Researcher: The target is an archaeal molybdopterin synthase sulfur carrier subunit, and the binder is an antibody Fv.

Target: MRVRIRYFGRFAVEIGKFSEEIEIPDNSRVRDLIRILSERYPSLKDEVIEVSMNGNYVDDDSPINREISIFPPISGG

Starting design: VH: QVQLVESGGGLVKPGGSLRLSCAASGFTFKNSLMNWVRQAPGKGLEWVGRIISKNNDATTDHAAPVKGRFAISRDDSENTLYLQMNSLKTEDTAVYYCTTASGESYRYGYDALDVWGQGTMVTVSS VL: DIQMTQSPSSLSASVGDRVTITCRAGQSIVRMLNWYQQKPGKAPKLLIYAARNLQSGVPSRFSGSGSGTDFTLTISSLQREDFATYYCQQDFEGSSFGGGTKVEIK

The predicted pose of the binder on its target:
């Protein structure tokens, strides 16, 4: 399946892209996508990554939709 | 001391072109997402566009009213951001700010703009 | 471009008043919303980032709330230095600003 991924904050700077489309296995979950991205972009391996789909935060068991946003944690605390 | 200084503003006729510059100092310029924001006299803030670069590849994004007419570029060796404005219209008359995220907003999430220049005035009139 | 509807466009208030300014996004922007203060002749100043987080050096009487489409900036006890224009900004898809709220002394 093809998925559009949006990158925010320092993730966009570290990756050098605002978004991209990638091909991932059918039936992938959020945790599968995060693993794929962390292998592709080593700067993500030590990051806490928050994920949204359709404007809502989702957990790592959620099935992947056509479009997903990833961003660093909001609180500095 | 983090600082952004715009220059290159002035008077230009409709259909003309102008290039703005923004000199950056006091932070690592190549590790920043740079933005242009404008404000017409007596009006609100309007985002113009942004630029990110990595390994000499630049990626830009522009607001709809300026897409295709304005181009954002940067020279990381000179710590300078540029805005090339073509096919200028009277509605492009504004103070133009360069701005970026450099503090906790950058570290913890988002492109919240915490460093601003003082702006440079562009007037488009016949 | 995501439309940001800010209200009210202006208000009059006295020192010590509680002031509330709202911002509505045309689509969900999660918490990708920032608040700025601008005084005449000056560049904007960041107050709140990511809907709720107070920028360093900003007084604690400023607070932000909301997620999704509806957001609020609150000044719990207005001070003389708080008379200014306030803008919300989304940075979820490109960027865009609300129309501003001018806070004037009564």
């Amino acid at each position: 399946m093809r998925v559009r991924i949006r990158y925010f904050g320092r993730f966009a700077v570290e990756i050098g892209k605002f978004s991209e489309e990638i091909e991932i296995p059918d039936n992938s979950r959020v945790r599968d996508l995060i693993r794929i991205l962390s292998e592709r972009y080593p700067s993500l391996k030590d990051e806490v990554i928050e994920v949204s789909m359709n404007g809502n935060y989702v957990d790592d068991d959620s099935p992947i939709n056509r479009e997903i946003s990833i961003f660093p944690p909001i609180s500095g605390g | 001391q983090v600082q952004l200084v715009e220059s290159g503003g002035g008077l230009v006729k409709p259909g003309g072109s102008l290039r703005l510059s923004c000199a950056a100092s006091g932070f690592t310029f190549k590790n920043s997402l740079m933005n242009w924001v404008r404000q017409a006299p007596g009006k609100g803030l309007e985002w113009v566009g942004r630029i990110i670069s990595k390994n000499n590849d630049a990626t830009t994004d522009h607001a709809a009213p300026v897409k295709g007419r304005f181009a954002i570029s940067r020279d990381d060796s000179e710590n300078t951001l540029y805005l090339q404005m073509n096919s200028l219209k009277t509605e492009d008359t504004a103070v133009y700010y360069c701005t970026t995220a450099s503090g906790e907003s950058y570290r913890y999430g988002y492109d919240a703009l915490d460093v601003w220049g003082q702006g440079t005035m562009v007037t488009v009139s016949s | 471009d995501i439309q940001m509807t800010q209200s009210p466009s202006s208000l009059s208030a006295s020192v010590g008043d509680r002031v509330t300014i709202t911002c509505r996004a045309g689509q969900s922007i999660v918490r990708m919303l920032n608040w700025y203060q601008q005084k005449p002749g000056k560049a904007p100043k960041l107050l709140i980032y990511a809907a709720r987080n107070l920028q360093s050096g900003v007084p604690s009487r400023f607070s932000g709330s909301g997620s999704g489409t509806d957001f609020t900036l609150t000044i719990s006890s207005l001070q003389r230095e708080d008379f200014a224009t306030y803008y919300c900004q989304q940075d979820f898809e490109g960027s865009s600003f609300g129309g501003g709220t001018k806070v004037e002394i009564k």

How does the antibody sit?

Modeller: Every structure and outcome here is computed, not measured. H: and L: mark heavy- and light-chain residues, numbered sequentially along each chain; target residues have no prefix.

H:L33, H:R50, H:I52, H:T59 and H:D61 surround F18. CDR-H3 spans G9, R10, V13 and the target's tail, while the light chain covers F8, G55, Y57 and I74. Each variant is compared with the template, the best design so far.

Researcher: H:I52 touches A12, V13, G16 and F18, H:K54 hydrogen-bonds to the E14 backbone, and L:N53 grazes I74 and S75. Is the H:I52N, H:K54R, L:N53F variant predicted to bind more tightly?

Modeller: No; predicted binding is far weaker. There is no reliable pose to inspect. Polar asparagine may suit that nonpolar patch poorly, but any of the three could be responsible.

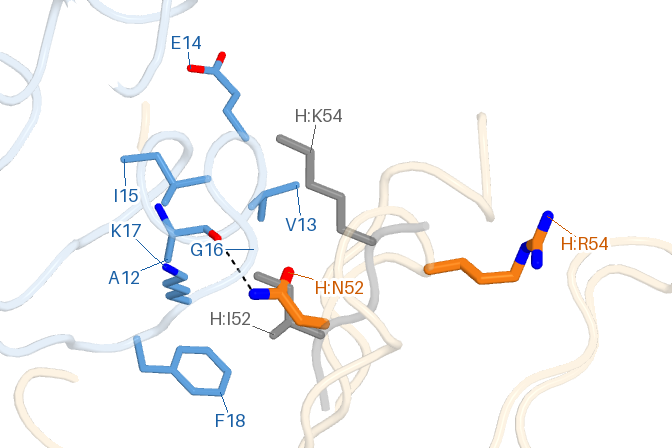
H:I52N and H:K54R beside target residues A12 to F18, with old side chains gray, new ones orange and the target blue. The close-ups each come from a single predicted structure, whose polar contacts are dashed; the discussion ignores those that don't recur across predictions.

Researcher: H:Y108, in CDR-H3, rests on S75 and G76. Would H:Y108T tighten or loosen the modelled grip?

Modeller: Neither, likely, so the template stays. Threonine only brushes I74, suggesting that the ring's contacts are dispensable.

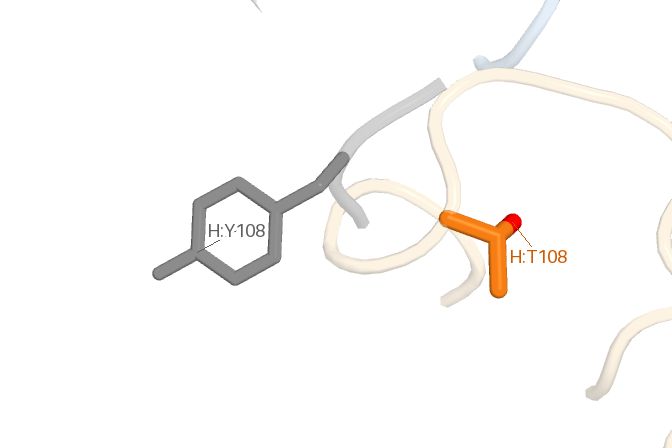
H:Y108T, with the old binder overlaid on the new pose and no target residue near enough to draw.

Researcher: Does H:I52L, in CDR-H2 against A12, V13, G16 and F18, strengthen, weaken or preserve predicted binding?

Modeller: Weakens it, by this estimate. The pose is uncertain. Leucine is similarly hydrophobic, so its different branching may fit this template less well.

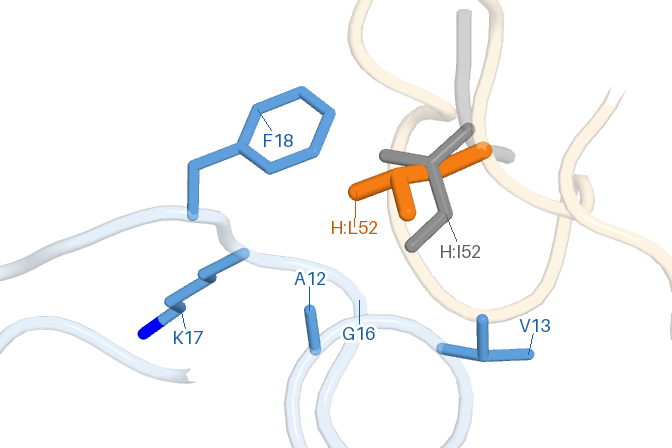
H:I52L beside target A12, V13, G16, K17 and F18.

Researcher: H:R50, in the same loop, lies against F18. Is the H:R50L variant predicted to bind more tightly?

Modeller: No; it is predicted to be far weaker, and it cannot be placed reliably. Arginine's long chain and flat, charged end may cover an aromatic ring in a way leucine cannot.

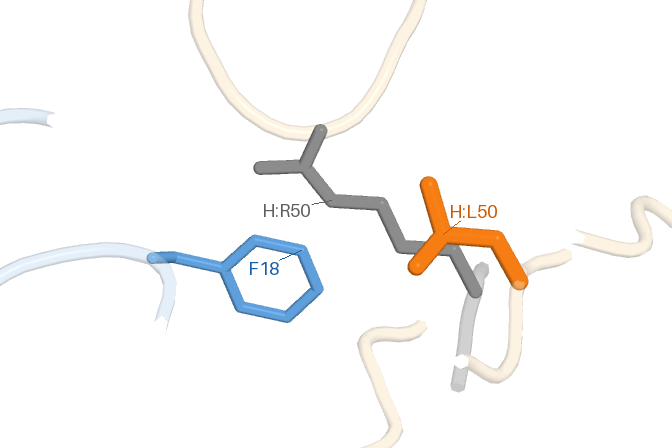
H:R50L beside target F18.

Researcher: H:D111, in CDR-H3, scarcely reaches G9. Would H:D111V tighten or loosen the modelled grip?

Modeller: Tighten it, in the prediction, making this the template. Valine settles onto G9, plausibly because a nonpolar group is easier to bury than a carboxylate. H:G109 gains a backbone hydrogen bond with R10, and H:Y110 bonds to the P73 and I74 backbones. H:I52 loses A12, and L:R31 loses its hydrogen bond to Y57.

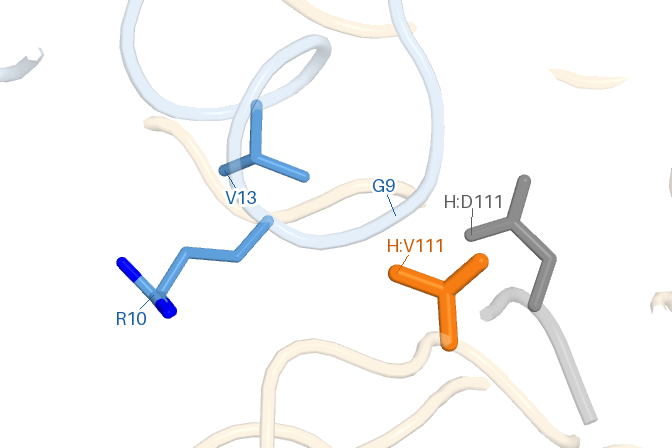
H:D111V beside target G9, R10 and V13.

Researcher: H:I52 now touches G16, K17 and F18. What is your estimate for H:I52L on this template?

Modeller: It preserves predicted binding, and isoleucine stays. Leucine holds those contacts and adds V13. With H:V111 present, the interface seems more tolerant of its shape.

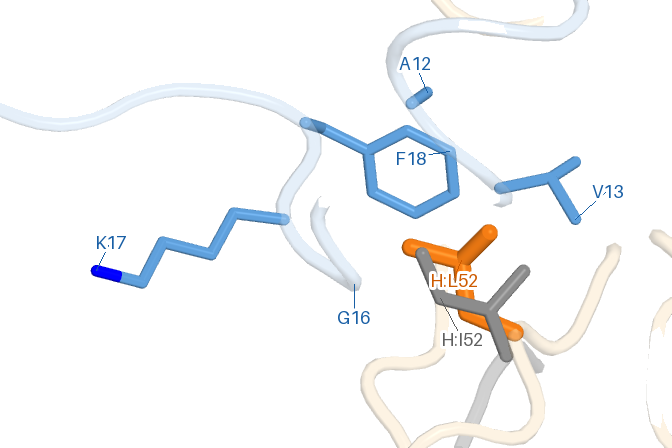
H:I52L with target A12, V13 and G16 to F18.

Researcher: H:T59, in CDR-H2, hydrogen-bonds to the G16 backbone and touches F18. Is the H:T59S variant predicted to bind more tightly?

Modeller: No, computed binding is essentially unchanged, so threonine remains. Serine only skims both residues, which suggests those contacts contribute little.

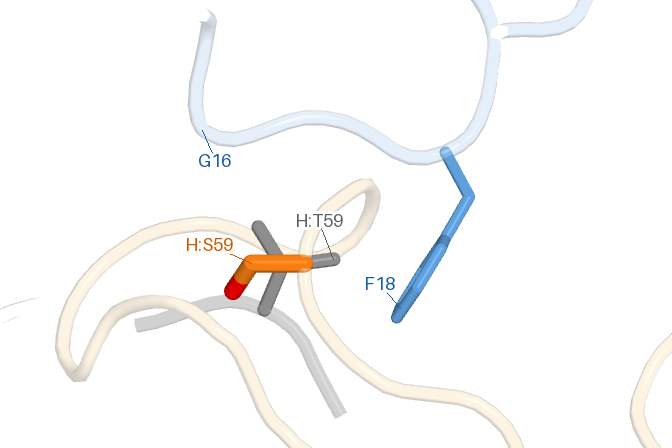
H:T59S beside target G16 and F18.

Researcher: H:Y108 now rests on G77. Would H:Y108T tighten or loosen the modelled grip here?

Modeller: Tighten it, by this prediction, and it joins the template. Threonine just grazes P73 and I74. H:D61 gains packing against F18 and L:A50 against I74, while H:Y110 loses its bonds to P73 and I74. The smaller residue may let the antibody settle differently, a benefit absent before H:D111V.

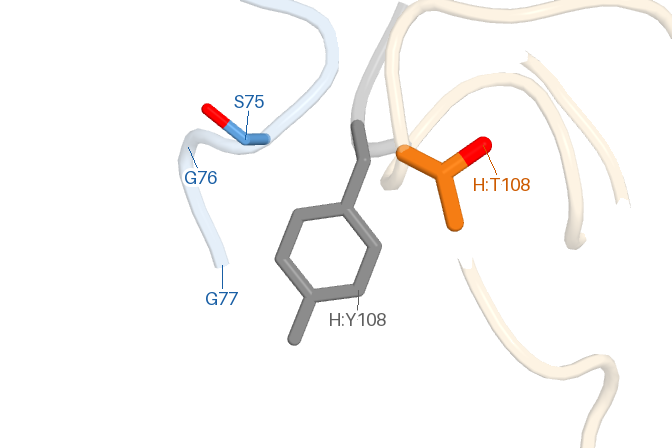
H:Y108T beside target S75, G76 and G77.

Researcher: H:Y110, also in CDR-H3, leans on I74. Does H:Y110S strengthen, weaken or preserve predicted binding?

Modeller: Preserves it, by this estimate, leaving the template unchanged. Serine hardly reaches I74, but new contacts may compensate: H:L33 meets V13, L:F92 meets F71, and L:Y49 hydrogen-bonds to the S75 backbone.

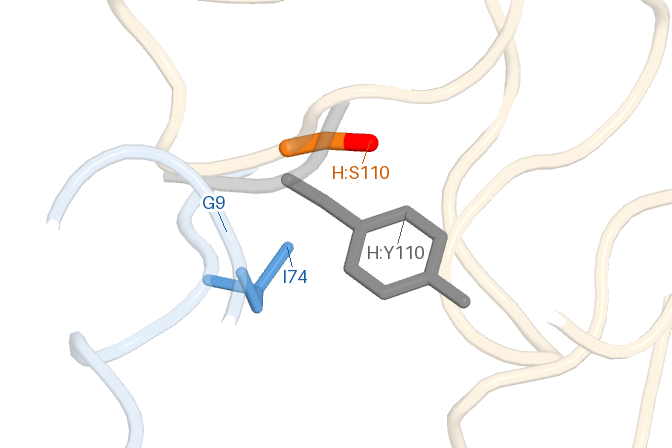
H:Y110S beside target G9 and I74.

Researcher: L:M32, in CDR-L1, touches F8, F71 and I74; L:R52, in CDR-L2, has no stable contact. Is a variant combining L:M32E, L:R52K and that same H:Y110S predicted to bind more tightly?

Modeller: Yes, it is predicted to be tighter, and all three enter the template. L:E32 keeps F8 and F71, H:S110 skims I74, and L:K52 stays unengaged. H:T108 and L:Y49 gain hydrogen bonds to the S75 backbone, and L:R31 to that of P72, while H:D61 leaves F18. Less bulk around I74 may make the tail's backbone accessible, though no single substitution can be credited.

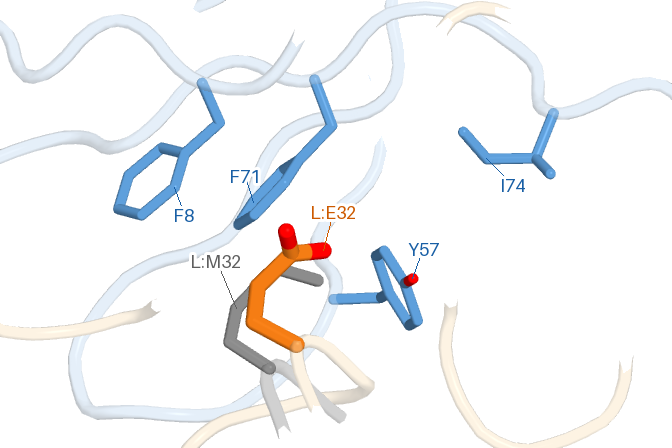
L:M32E beside target F8, Y57, F71 and I74.

Researcher: H:R50 touches F18, H:Y106 touches R10 and V13, and L:V30 touches G55, Y57 and F71. Would H:R50F, H:Y106V and L:V30W together tighten or loosen the modelled grip?

Modeller: Loosen it greatly, by this prediction. Each new residue keeps those partners, H:K54 gains I15, and the H:R107 backbone bonds to R10. However, L:S28 loses its hydrogen bond and packing with G55, and L:R31 leaves I74. Tryptophan may crowd CDR-L1, or losing H:R50 may again be costly; the effects cannot be separated.

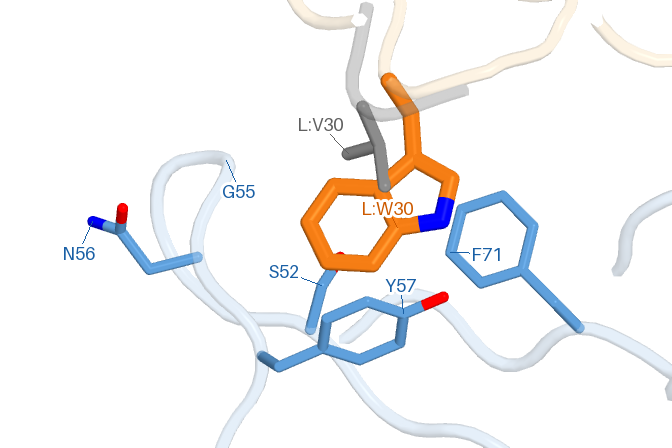
L:V30W beside target S52, G55, N56, Y57 and F71.

Researcher: H:D57, in CDR-H2, makes no lasting target contact. What is your estimate for H:D57E?

Modeller: It preserves predicted binding and is not adopted. Glutamate finds no steady partner either, so lengthening the acid probably changes little.

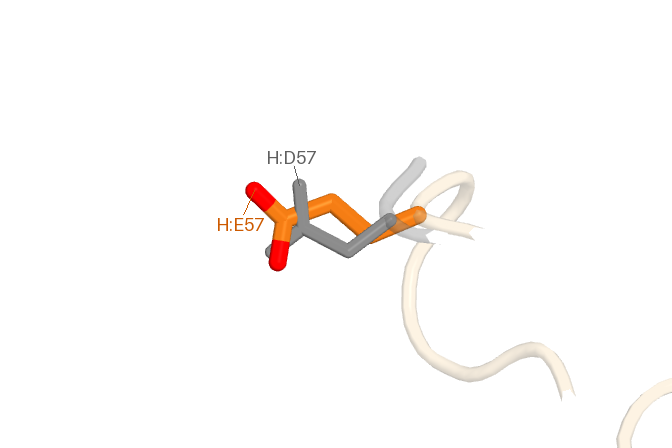
H:D57E, with no target residue near enough to draw.

Researcher: L:S28, in CDR-L1, sits against G55 and hydrogen-bonds to its backbone. Is the L:S28N variant predicted to bind more tightly?

Modeller: No, computed binding is about the same, and serine stays. Asparagine keeps both interactions, although H:I52 loses A12. Either small polar side chain appears adequate.

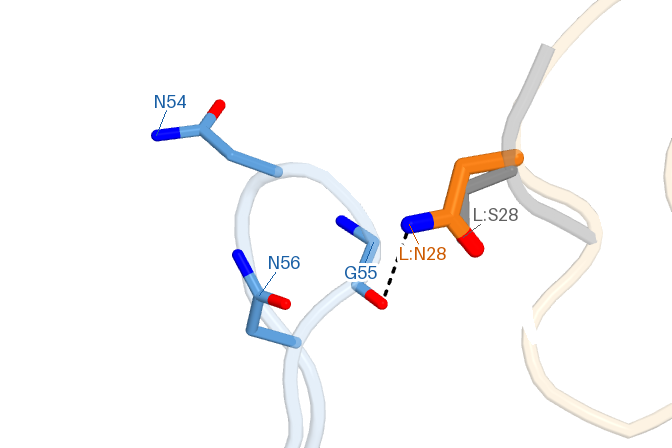
L:S28N beside target N54, G55 and N56.

Researcher: H:Y106, in CDR-H3, lies on R10 and V13. Would H:Y106H tighten or loosen the modelled grip?

Modeller: Tighten it, in the prediction, so histidine is carried forward. The smaller ring only brushes V13, and nothing is gained elsewhere. The contacts do not explain this improvement.

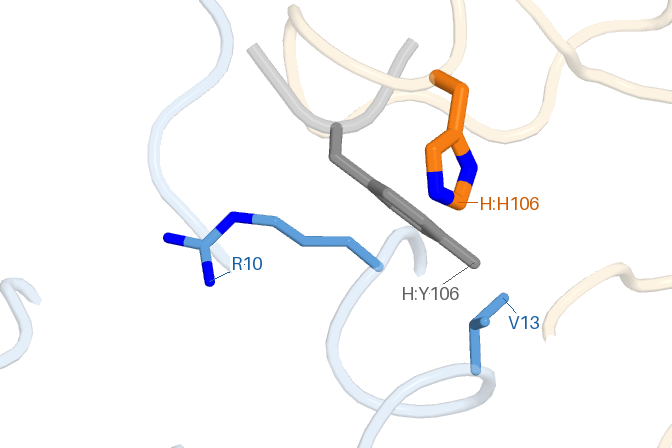
H:Y106H beside target R10 and V13.

Researcher: H:I52 covers A12, V13, G16 and F18, and H:V111 covers G9. L:R31 forms a salt bridge with E50, touches F71 and I74, and bonds to the P72 backbone. Do H:I52G, H:V111Q and L:R31S together strengthen, weaken or preserve predicted binding?

Modeller: They weaken it greatly, by this estimate, and no trustworthy pose emerges. Glycine removes a hydrophobic side chain, glutamine brings polarity to G9, and serine cannot form the salt bridge. Each could hurt, but their shares are unknown.

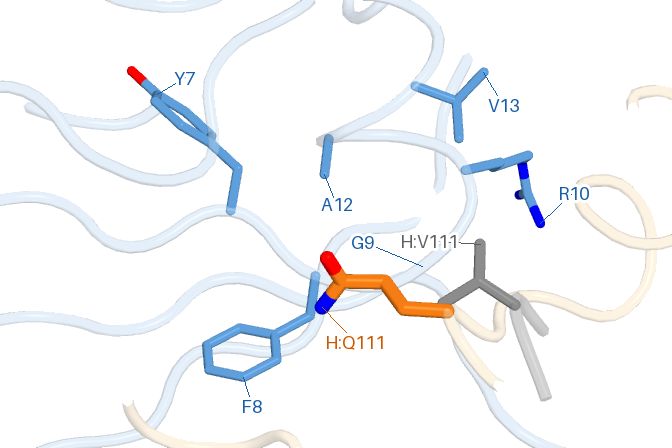
H:V111Q beside target Y7 to R10, A12 and V13.

Researcher: Which design is best overall?

Modeller: The one carrying H:Y106H, H:Y108T, H:Y110S, H:D111V, L:M32E and L:R52K. It is predicted to bind far better than the start, with a confidently modelled interface.

Final design: VH: QVQLVESGGGLVKPGGSLRLSCAASGFTFKNSLMNWVRQAPGKGLEWVGRIISKNNDATTDHAAPVKGRFAISRDDSENTLYLQMNSLKTEDTAVYYCTTASGESHRTGSVALDVWGQGTMVTVSS VL: DIQMTQSPSSLSASVGDRVTITCRAGQSIVRELNWYQQKPGKAPKLLIYAAKNLQSGVPSRFSGSGSGTDFTLTISSLQREDFATYYCQQDFEGSSFGGGTKVEIK

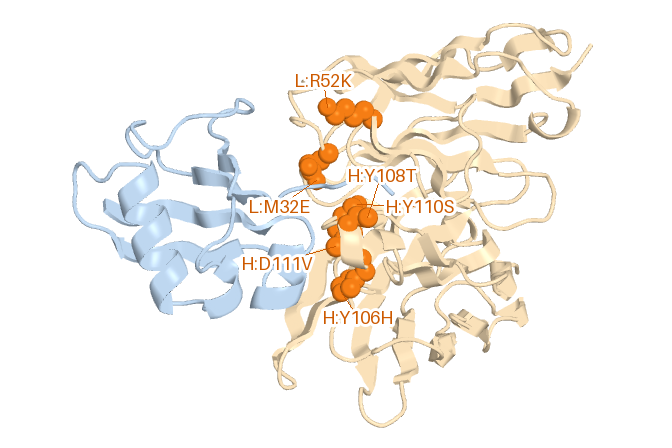
The final complex, with the target pale blue, the binder pale orange and side chains that differ from the start as orange spheres.

Researcher: What does this target want from a binder?

Modeller: Around F18, the predictions favor arginine at H:50 and a branched hydrophobic residue at H:52, with isoleucine the safer choice. Against G9, they favor valine over aspartate at H:111. They also favor replacing CDR-H3 tyrosines with smaller residues, depending on context: histidine helps at H:106, threonine at H:108 helps only after H:D111V, and serine at H:110 is neutral alone.

In the favored light chain, L:V30, L:E32 and L:F92 cover the aromatic patch of F8, Y57 and F71. L:R31 and L:E93 pair with the opposite charges of E50 and R6, and a small polar residue at L:28 meets G55. L:R31, L:Y49 and H:T108 hydrogen-bond to the tail's backbone. Most of these roles rest on the modelled structure alone.

The predictions disfavor leucine at H:50. They also caution against a polar residue or glycine at H:52, great bulk at L:30, and giving up H:V111 or L:R31, though those warnings come from combined substitutions.